A tyrosine on a strand of the target is the landmark of this site, touched by all three CDR loops of the starting nanobody. The target is an RNA polymerase subunit H/Rpb5 C-terminal domain-containing protein from flowering plants (Mesangiospermae). Every structure and outcome here is a computer prediction, and no binding was measured.

Target sequence: MAPPKSPQNPREQAEEQGDEKRKASEAEKEKEKEKEAKEAAEKSRLFRVRRTVLEMLLDRGYDVNKKDIDITKEQFLTSYGDTVSAIRDSLFLSYLKSPPKKEEDKSPGKKEETKSVQIYVFFLNEAKPGAKTIRGYVDKMKADNVSNAILVVQQALSPFARTEVQNNSPKYNIEVFQESELLVNIKNHALMPKHELLTPKEKADLLERYTVKETQLPRIQITDPMARYYGMKRGQVVKITRKSETAGEYITYRYVV

Starting nanobody: QVQLQESGGGLVQPGGSLRLSCAASGSVFIIEFVGWYRQAPGKQREQVATIHIDGTTNYADSVKGRFTISRDNAKNTVYLQMNSLKPEDTAVYYCNAIAGLRSGTEVDSWGQGTQVTVSS

A model of the two together, with the target as the first chain:
Amino acid sequence: MAPPKSPQNPREQAEEQGDEKRKASEAEKEKEKEKEAKEAAEKSRLFRVRRTVLEMLLDRGYDVNKKDIDITKEQFLTSYGDTVSAIRDSLFLSYLKSPPKKEEDKSPGKKEETKSVQIYVFFLNEAKPGAKTIRGYVDKMKADNVSNAILVVQQALSPFARTEVQNNSPKYNIEVFQESELLVNIKNHALMPKHELLTPKEKADLLERYTVKETQLPRIQITDPMARYYGMKRGQVVKITRKSETAGEYITYRYVV
Amino acid sequence: QVQLQESGGGLVQPGGSLRLSCAASGSVFIIEFVGWYRQAPGKQREQVATIHIDGTTNYADSVKGRFTISRDNAKNTVYLQMNSLKPEDTAVYYCNAIAGLRSGTEVDSWGQGTQVTVSS
Repeated sequence: MAPPKSPQNPREQAEEQGDEKRKASEAEKEKEKEKEAKEAAEKSRLFRVRRTVLEMLLDRGYDVNKKDIDITKEQFLTSYGDTVSAIRDSLFLSYLKSPPKKEEDKSPGKKEETKSVQIYVFFLNEAKPGAKTIRGYVDKMKADNVSNAILVVQQALSPFARTEVQNNSPKYNIEVFQESELLVNIKNHALMPKHELLTPKEKADLLERYTVKETQLPRIQITDPMARYYGMKRGQVVKITRKSETAGEYITYRYVV
Repeated sequence: QVQLQESGGGLVQPGGSLRLSCAASGSVFIIEFVGWYRQAPGKQREQVATIHIDGTTNYADSVKGRFTISRDNAKNTVYLQMNSLKPEDTAVYYCNAIAGLRSGTEVDSWGQGTQVTVSS
């Protein structure tokens, strides 16, 4: 007949306390492992977001080195830091866009101001930036005489922060993208048709050649993902090359509104 | 809803001419693309001529130099001028249009067809 176990047995109490310490240590290791996994996932997301931003700037005509786009994840981490916060702080980007070639045109009186355009990209560490934070970025733009910026944010801006961005328009053109919108480059989606933003001359030639007013074109909203990808502005025209089973390949145009 | 109405078909002698029209109506804001297609008895439907919103055109080899596609944006109408017609051109001719709505939505529509008969 087995005797009932006593909680006052010193060896059994020591084994129970040892088990509790081991379980607590295993819980702490598991918690640390989960934190490391979350951090690694965030780093991977930022790697993809940076790549998308660079591809987008290249497609907009900024002087982006393809080698910077093609770096490995390991090279990215080595260059920008060991923590998510350090990475976002280091991810400040600045690029120039060369002016278009001078137009040798018979049209007297046409003049082009051909200066390089600079853009800044800021990756905000603050999850919920306020209007004061936005003003800080605008102040940097003012100090550096830069009129274009992209803010990459973790969440949608609050109404007050959004208003601050809008209040600086049109002198300071500030675009806002959530990190989640940039995890995949939408231009490269298999079903995404080719979009080509027309120059002012190409737009004028199109409208004249086919005797079409811009108001007679179908519209694309300035909030459309591809309009945002190219930084389209109201009044521009985009050429879209689509495919269909009946037409094969066909061309259409959209007026940005 | 977009509706297409073909017209201009009929009976003609070899060497003659016909002008087909495809008029779009309904909620059409602008015609972005039109293709003329034809189907002879016992044969598959084939693309004959296409025109895009920017005036770009394409023609099947069998009709190059004889057929001309054109458009009138104000009337939302596309034309197929068919010259030097041959018995081989005998078919039902269909228009297919991709019409743009003001919103940017596109509607792909077919006409009911018009008979072209070239008799020797």

Residues are numbered sequentially along each chain, without an antibody numbering scheme. The landmark is target Tyr250, and nearby lie Pro218, Tyr253 and the positively charged Arg219, Arg242 and Arg254. Each design makes substitutions in the template, the best binder so far, and is compared with it.

## Design 1: H52F and I53S

In the binder's CDR2, His52 rests against target Tyr250 and Ile53 against target Tyr253. The pair H52F and I53S is predicted to underperform the template. No reliable placement emerges, so the new contacts are unknown. Serine may be too small to cover Tyr253, or phenylalanine may fit poorly beside Tyr250. The template stays.

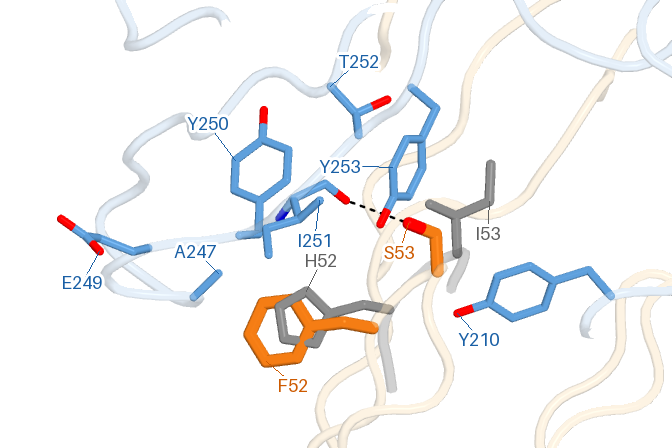
H52F and I53S near target Tyr250 and Tyr253, with old side chains gray, new ones orange and target residues blue. The close-ups each come from a single predicted structure, whose polar contacts are dashed; a bond that most other predictions lack is treated as absent in the text.

## Design 2: I30Q and F33A

In CDR1, Ile30 touches target Pro218, while Phe33 lies against target Ala247 and Tyr250. The predicted effect of I30Q with F33A on binding is negative. The complex is too uncertain to inspect. Both substitutions give up hydrophobic surface, a plausible cost, and neither is kept.

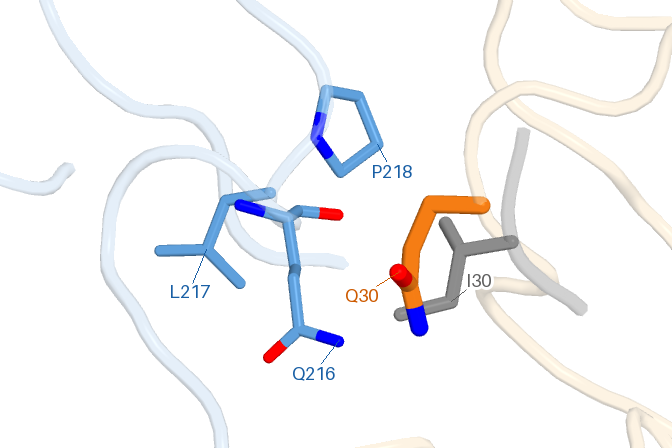
I30Q beside target Gln216, Leu217 and Pro218.

## Design 3: H52F and G104L

H52F again replaces the histidine beside target Tyr250, now with G104L in CDR3, where the Gly104 backbone hydrogen-bonds to target Arg254. Predicted affinity is compromised, and both are dropped. The binder's position is again unresolved. Leucine could restrict a loop that relies on glycine's flexibility, but H52F, shared with design 1, could equally be responsible.

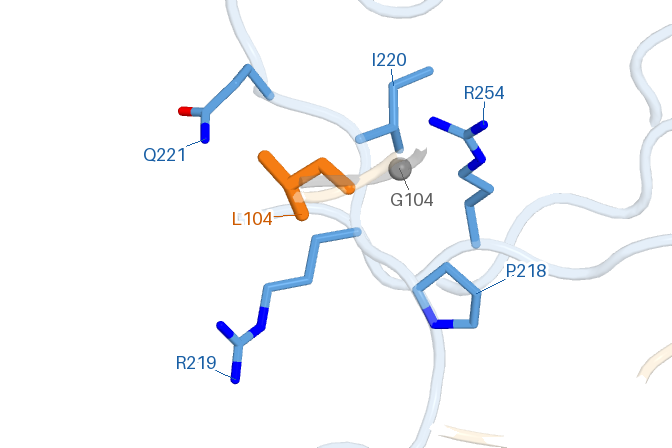
G104L near target Arg219 and Arg254.

## Design 4: I30L and I53D

Binder Ile30 and Ile53 meet target Pro218 and Tyr253, respectively. The binder bearing I30L and I53D is predicted to do worse than the template, which stands. There is no dependable model of its interface. Aspartate is the likelier liability, since it puts a charge where a hydrocarbon met an aromatic ring, whereas leucine preserves the chemistry of position 30.

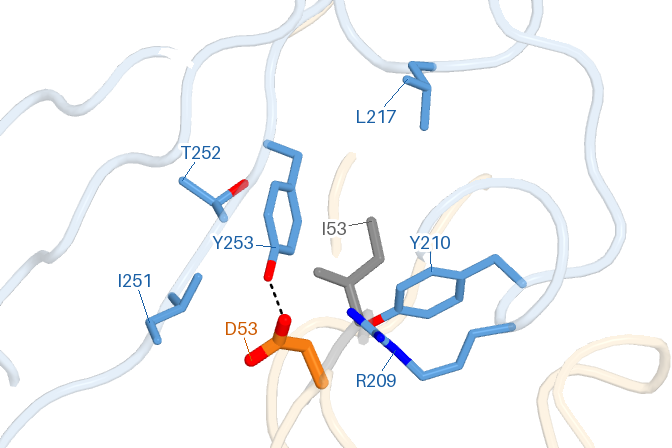
I53D near target Tyr210, Thr252 and Tyr253.

## Design 5: F29A

Phe29 in CDR1 lies along target Gln216, Leu217 and Pro218. F29A is predicted to outperform the template and is carried forward. Alanine only grazes Gln216, but in CDR3, Arg102 gains a hydrogen bond between its backbone and that of target Arg219. Removing the ring may let the binder settle more favorably. A side chain can touch the target without helping.

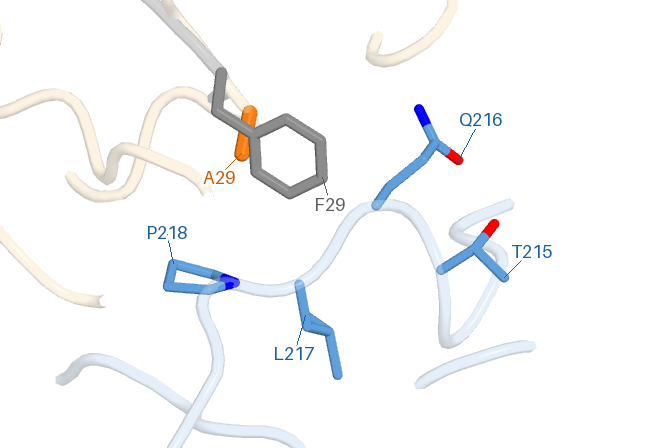
F29A beside target Gln216, Leu217 and Pro218.

## Design 6: R102K and G104S

Besides its new backbone bond, binder Arg102 lies against target Arg219, bringing like charges together. The Gly104 backbone bonds to target Arg254. The effect of R102K with G104S on computed binding is negative, so the template is unchanged. The variant cannot be placed with certainty. Lysine leaves the repulsion in place, and serine may constrain the loop; both replacements of Gly104 have fared poorly, though neither was made alone.

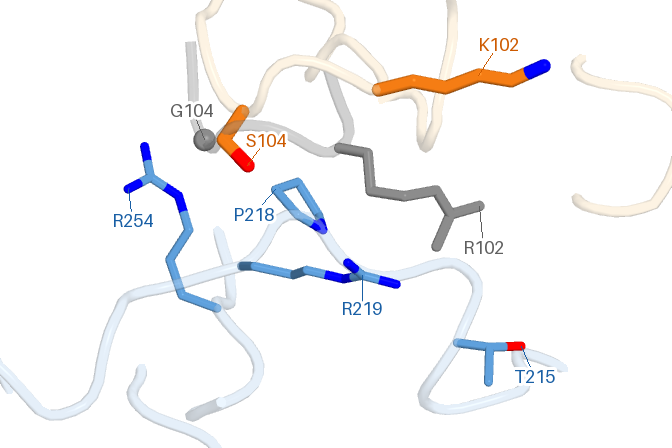
R102K and G104S near target Arg219 and Arg254, with the variant laid onto the earlier design's pose.

## Design 7: E32D and F33I

In CDR1, Glu32 touches and hydrogen-bonds to target Thr252, and Phe33 meets target Ala247 and Tyr250. With E32D and F33I, predicted affinity is essentially unaltered, and the template is retained. Aspartate keeps the bond and also touches Tyr250, while isoleucine covers the same residues as phenylalanine. At target Thr246, binder Tyr37 adds packing and Asn96 loses a hydrogen bond. Position 33 apparently tolerates a hydrophobic side chain without a ring.

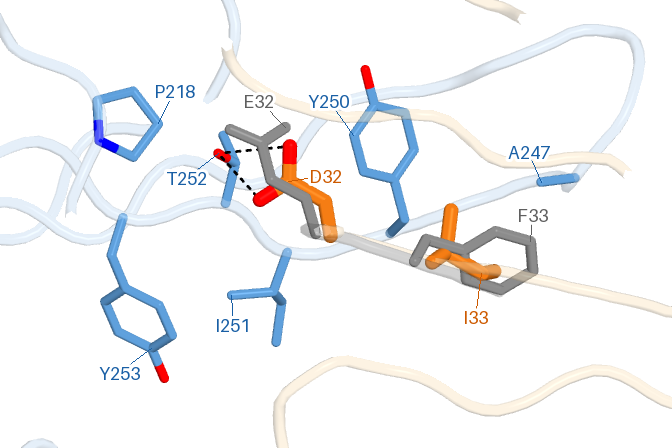
E32D and F33I near target Ala247, Tyr250 and Thr252.

## Design 8: R102F and S103P

Binder Arg102 still faces target Arg219, which the neighboring Ser103 only brushes. The binder bearing R102F and S103P is predicted to outperform the template and replaces it.

Phe102 lies against target Arg219 and Gln221, and Pro103 against Ile220 and Arg254. Binder Glu32 gains a salt bridge to Arg254 and contact with Pro218, and Ile53 reaches Thr252. In exchange, Gly104 loses its bond to Arg254, and Glu106 loses its bond to Tyr250 and its packing with Arg242. An aromatic ring removes the repulsion and suits an arginine neighbor, while proline may stiffen the loop; their contributions cannot be separated.

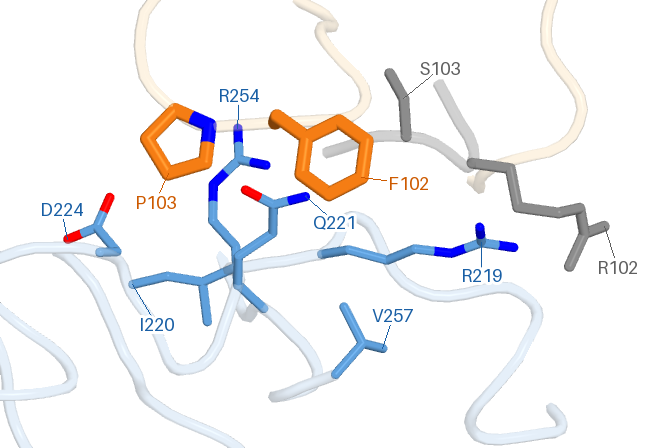
R102F and S103P near target Arg219, Ile220, Gln221 and Arg254, with the old binder laid onto the new pose.

## Design 9: G100S and F102V

In this template, the backbone of binder Gly100 hydrogen-bonds to target Arg254, and Phe102 covers target Arg219 and Gln221. G100S with F102V is predicted to underperform it by a wide margin and is discarded. Ser100 touches Pro218 instead, and Val102 makes no lasting contact. Between them, Leu101 loses both its packing and its backbone bond with Arg219, while Ile53 leaves Thr252. Valine may be too short, or serine may distort the loop.

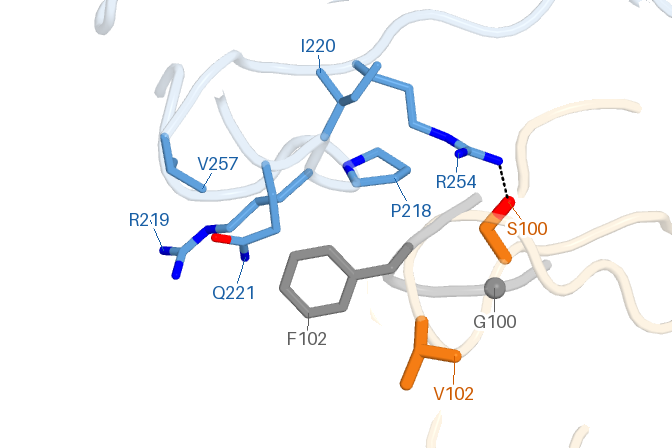
G100S and F102V near target Pro218, Arg219, Gln221 and Arg254.

## Design 10: I53S

Binder Ile53 now spans target Pro218, Thr252 and Tyr253. The predicted effect of I53S alone on binding is strongly negative, and isoleucine stays. No trustworthy arrangement of the complex is found. This substitution isolates the position: the patch appears to need a sizeable nonpolar side chain, which could also account for designs 1 and 4.

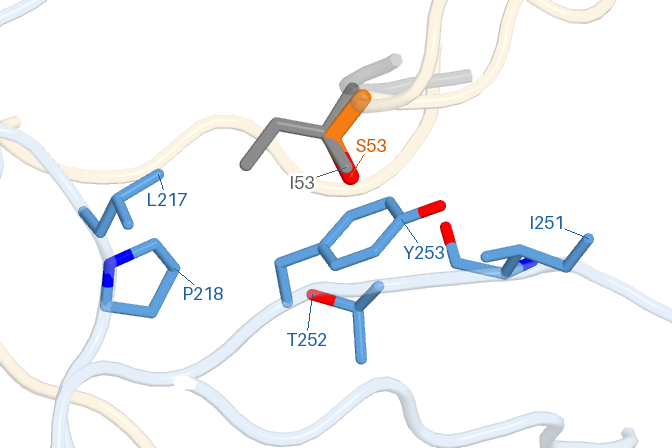
I53S near target Pro218, Thr252 and Tyr253, with the variant laid onto the earlier design's pose.

## Design 11: F33Y and I53M

Binder Phe33 sits against target Ala247 and Tyr250, and Ile53 against Pro218, Thr252 and Tyr253. With F33Y and I53M, predicted affinity is improved, and both enter the template. Each new side chain touches the same residues as its predecessor, so the contacts do not explain the gain. Flexible methionine may fit the patch more closely, but tyrosine could also contribute.

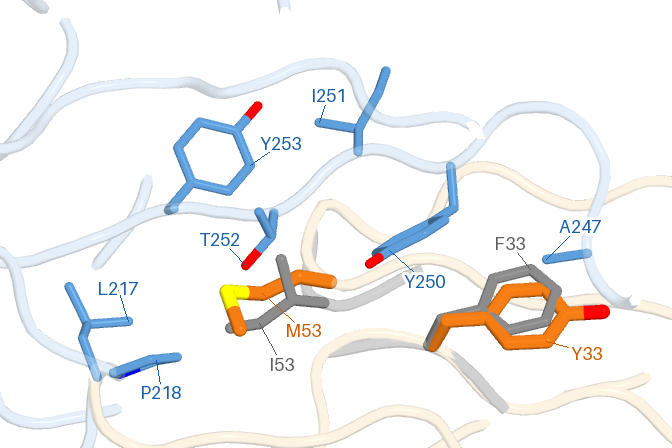
F33Y and I53M near target Pro218, Ala247, Tyr250 and Tyr253.

## Design 12: Y33N and F102Y

Binder Tyr33 covers target Ala247 and Tyr250, while Phe102 meets Arg219 and Gln221. The binder bearing Y33N and F102Y is predicted to fall far below the template, so neither is adopted.

Asn33 retains only Tyr250. Tyr102 moves to target Met192 and Pro193 and hydrogen-bonds to Asp224. Binder Met53 abandons its patch for Leu206 and Leu217, and Glu32 bonds to the Tyr253 backbone. Such scattered changes suggest that the whole binder has shifted, which either substitution might cause.

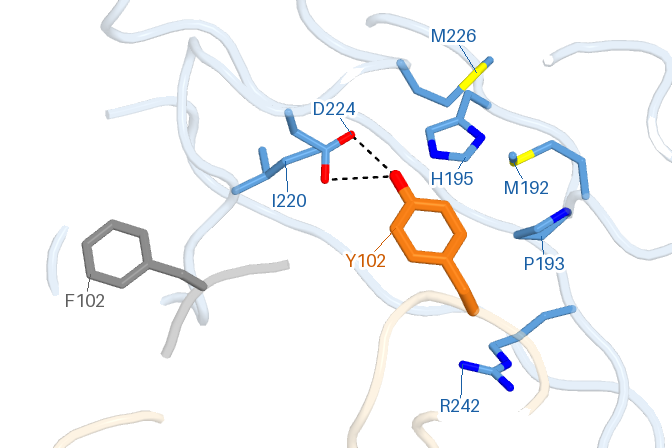
F102Y near target Met192, Pro193 and Asp224, with the old binder laid onto the new pose.

## Design 13: Y33N and D54E

Y33N again replaces the ring beside target Ala247 and Tyr250. It accompanies D54E in CDR2, where Asp54 touches and hydrogen-bonds to target Tyr253 and bonds through its backbone to Tyr210. The pair is predicted to underperform the template greatly and is set aside.

Glu54 preserves these interactions and adds packing with Tyr210. Asn33 keeps Tyr250 and bonds to the Ile251 backbone but loses Ala247, while binder Met53 trades Pro218 and Thr252 for Leu217. As the common factor with design 12, Y33N is the likelier cause: a new hydrogen bond seems a poor exchange for hydrophobic bulk.

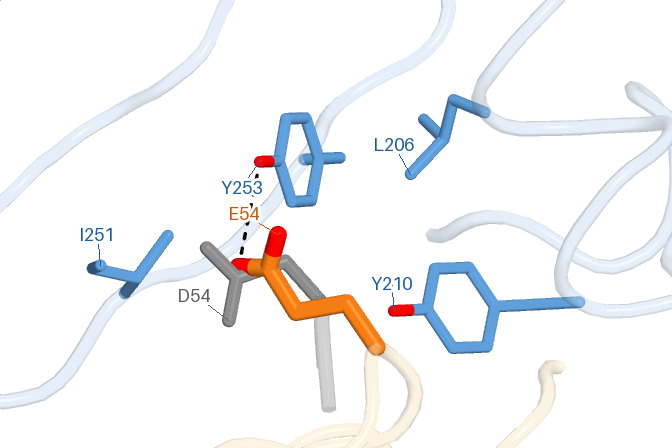
D54E near target Tyr210 and Tyr253.

## Design 14: I30L and N96M

Binder Ile30 now shares a backbone hydrogen bond with target Gln216, and Asn96, at the base of CDR3, makes only marginal contact with target Thr246. The effect of I30L with N96M on predicted binding is positive, and both are kept.

Leu30 holds the backbone bond and adds packing against Val212 and Gln216, while Met96 settles against Thr246. Binder Glu106 regains packing with Arg242, and Asp108 loses its bond to Thr246. Added nonpolar contact at either position could explain the gain. The result also supports I53D as the liability in design 4, although that template differed.

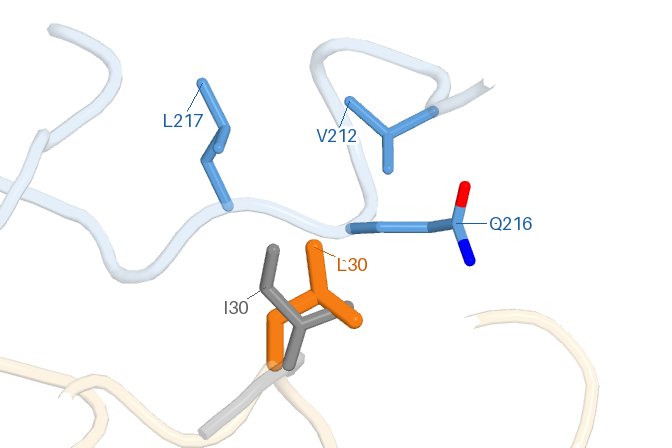
I30L beside target Val212, Gln216 and Leu217.

## The final design and its site

Design 14 is the best overall, carrying F29A, I30L, F33Y, I53M, N96M, R102F and S103P. It is predicted to bind far better than the starting nanobody, with a confidently modelled interface.

Final nanobody: QVQLQESGGGLVQPGGSLRLSCAASGSVALIEYVGWYRQAPGKQREQVATIHMDGTTNYADSVKGRFTISRDNAKNTVYLQMNSLKPEDTAVYYCMAIAGLFPGTEVDSWGQGTQVTVSS

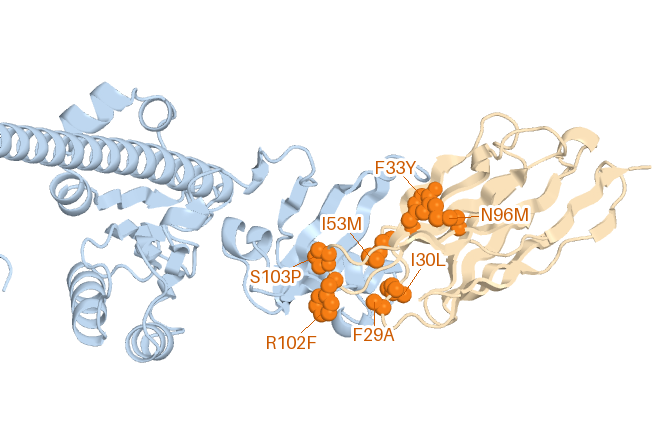
The final complex, with the target pale blue, the binder pale orange and side chains that differ from the start as orange spheres.

The predictions favor substantial hydrophobic side chains at binder position 53, against target Pro218, Thr252 and Tyr253, and at position 33, against Ala247 and Tyr250. Methionine and tyrosine fill these roles in the best design. Position 29 does better with alanine than with phenylalanine. Other favored choices come in pairs: Phe102 with Pro103 along target Arg219 to Gln221, and Leu30 with Met96 at Val212 and Thr246.

Around this packing, binder Glu32 and Glu106 offer negative charges to target Arg254 and Arg242, the backbones of Gly100 and Leu101 bond to Arg254 and Arg219, and Asp54 meets Tyr210 and Tyr253. The predictions argue against small or polar residues at 53 and 33. On weaker evidence from paired substitutions, they also discourage a positive charge, valine or tyrosine at 102, and replacing His52, Gly100 or Gly104.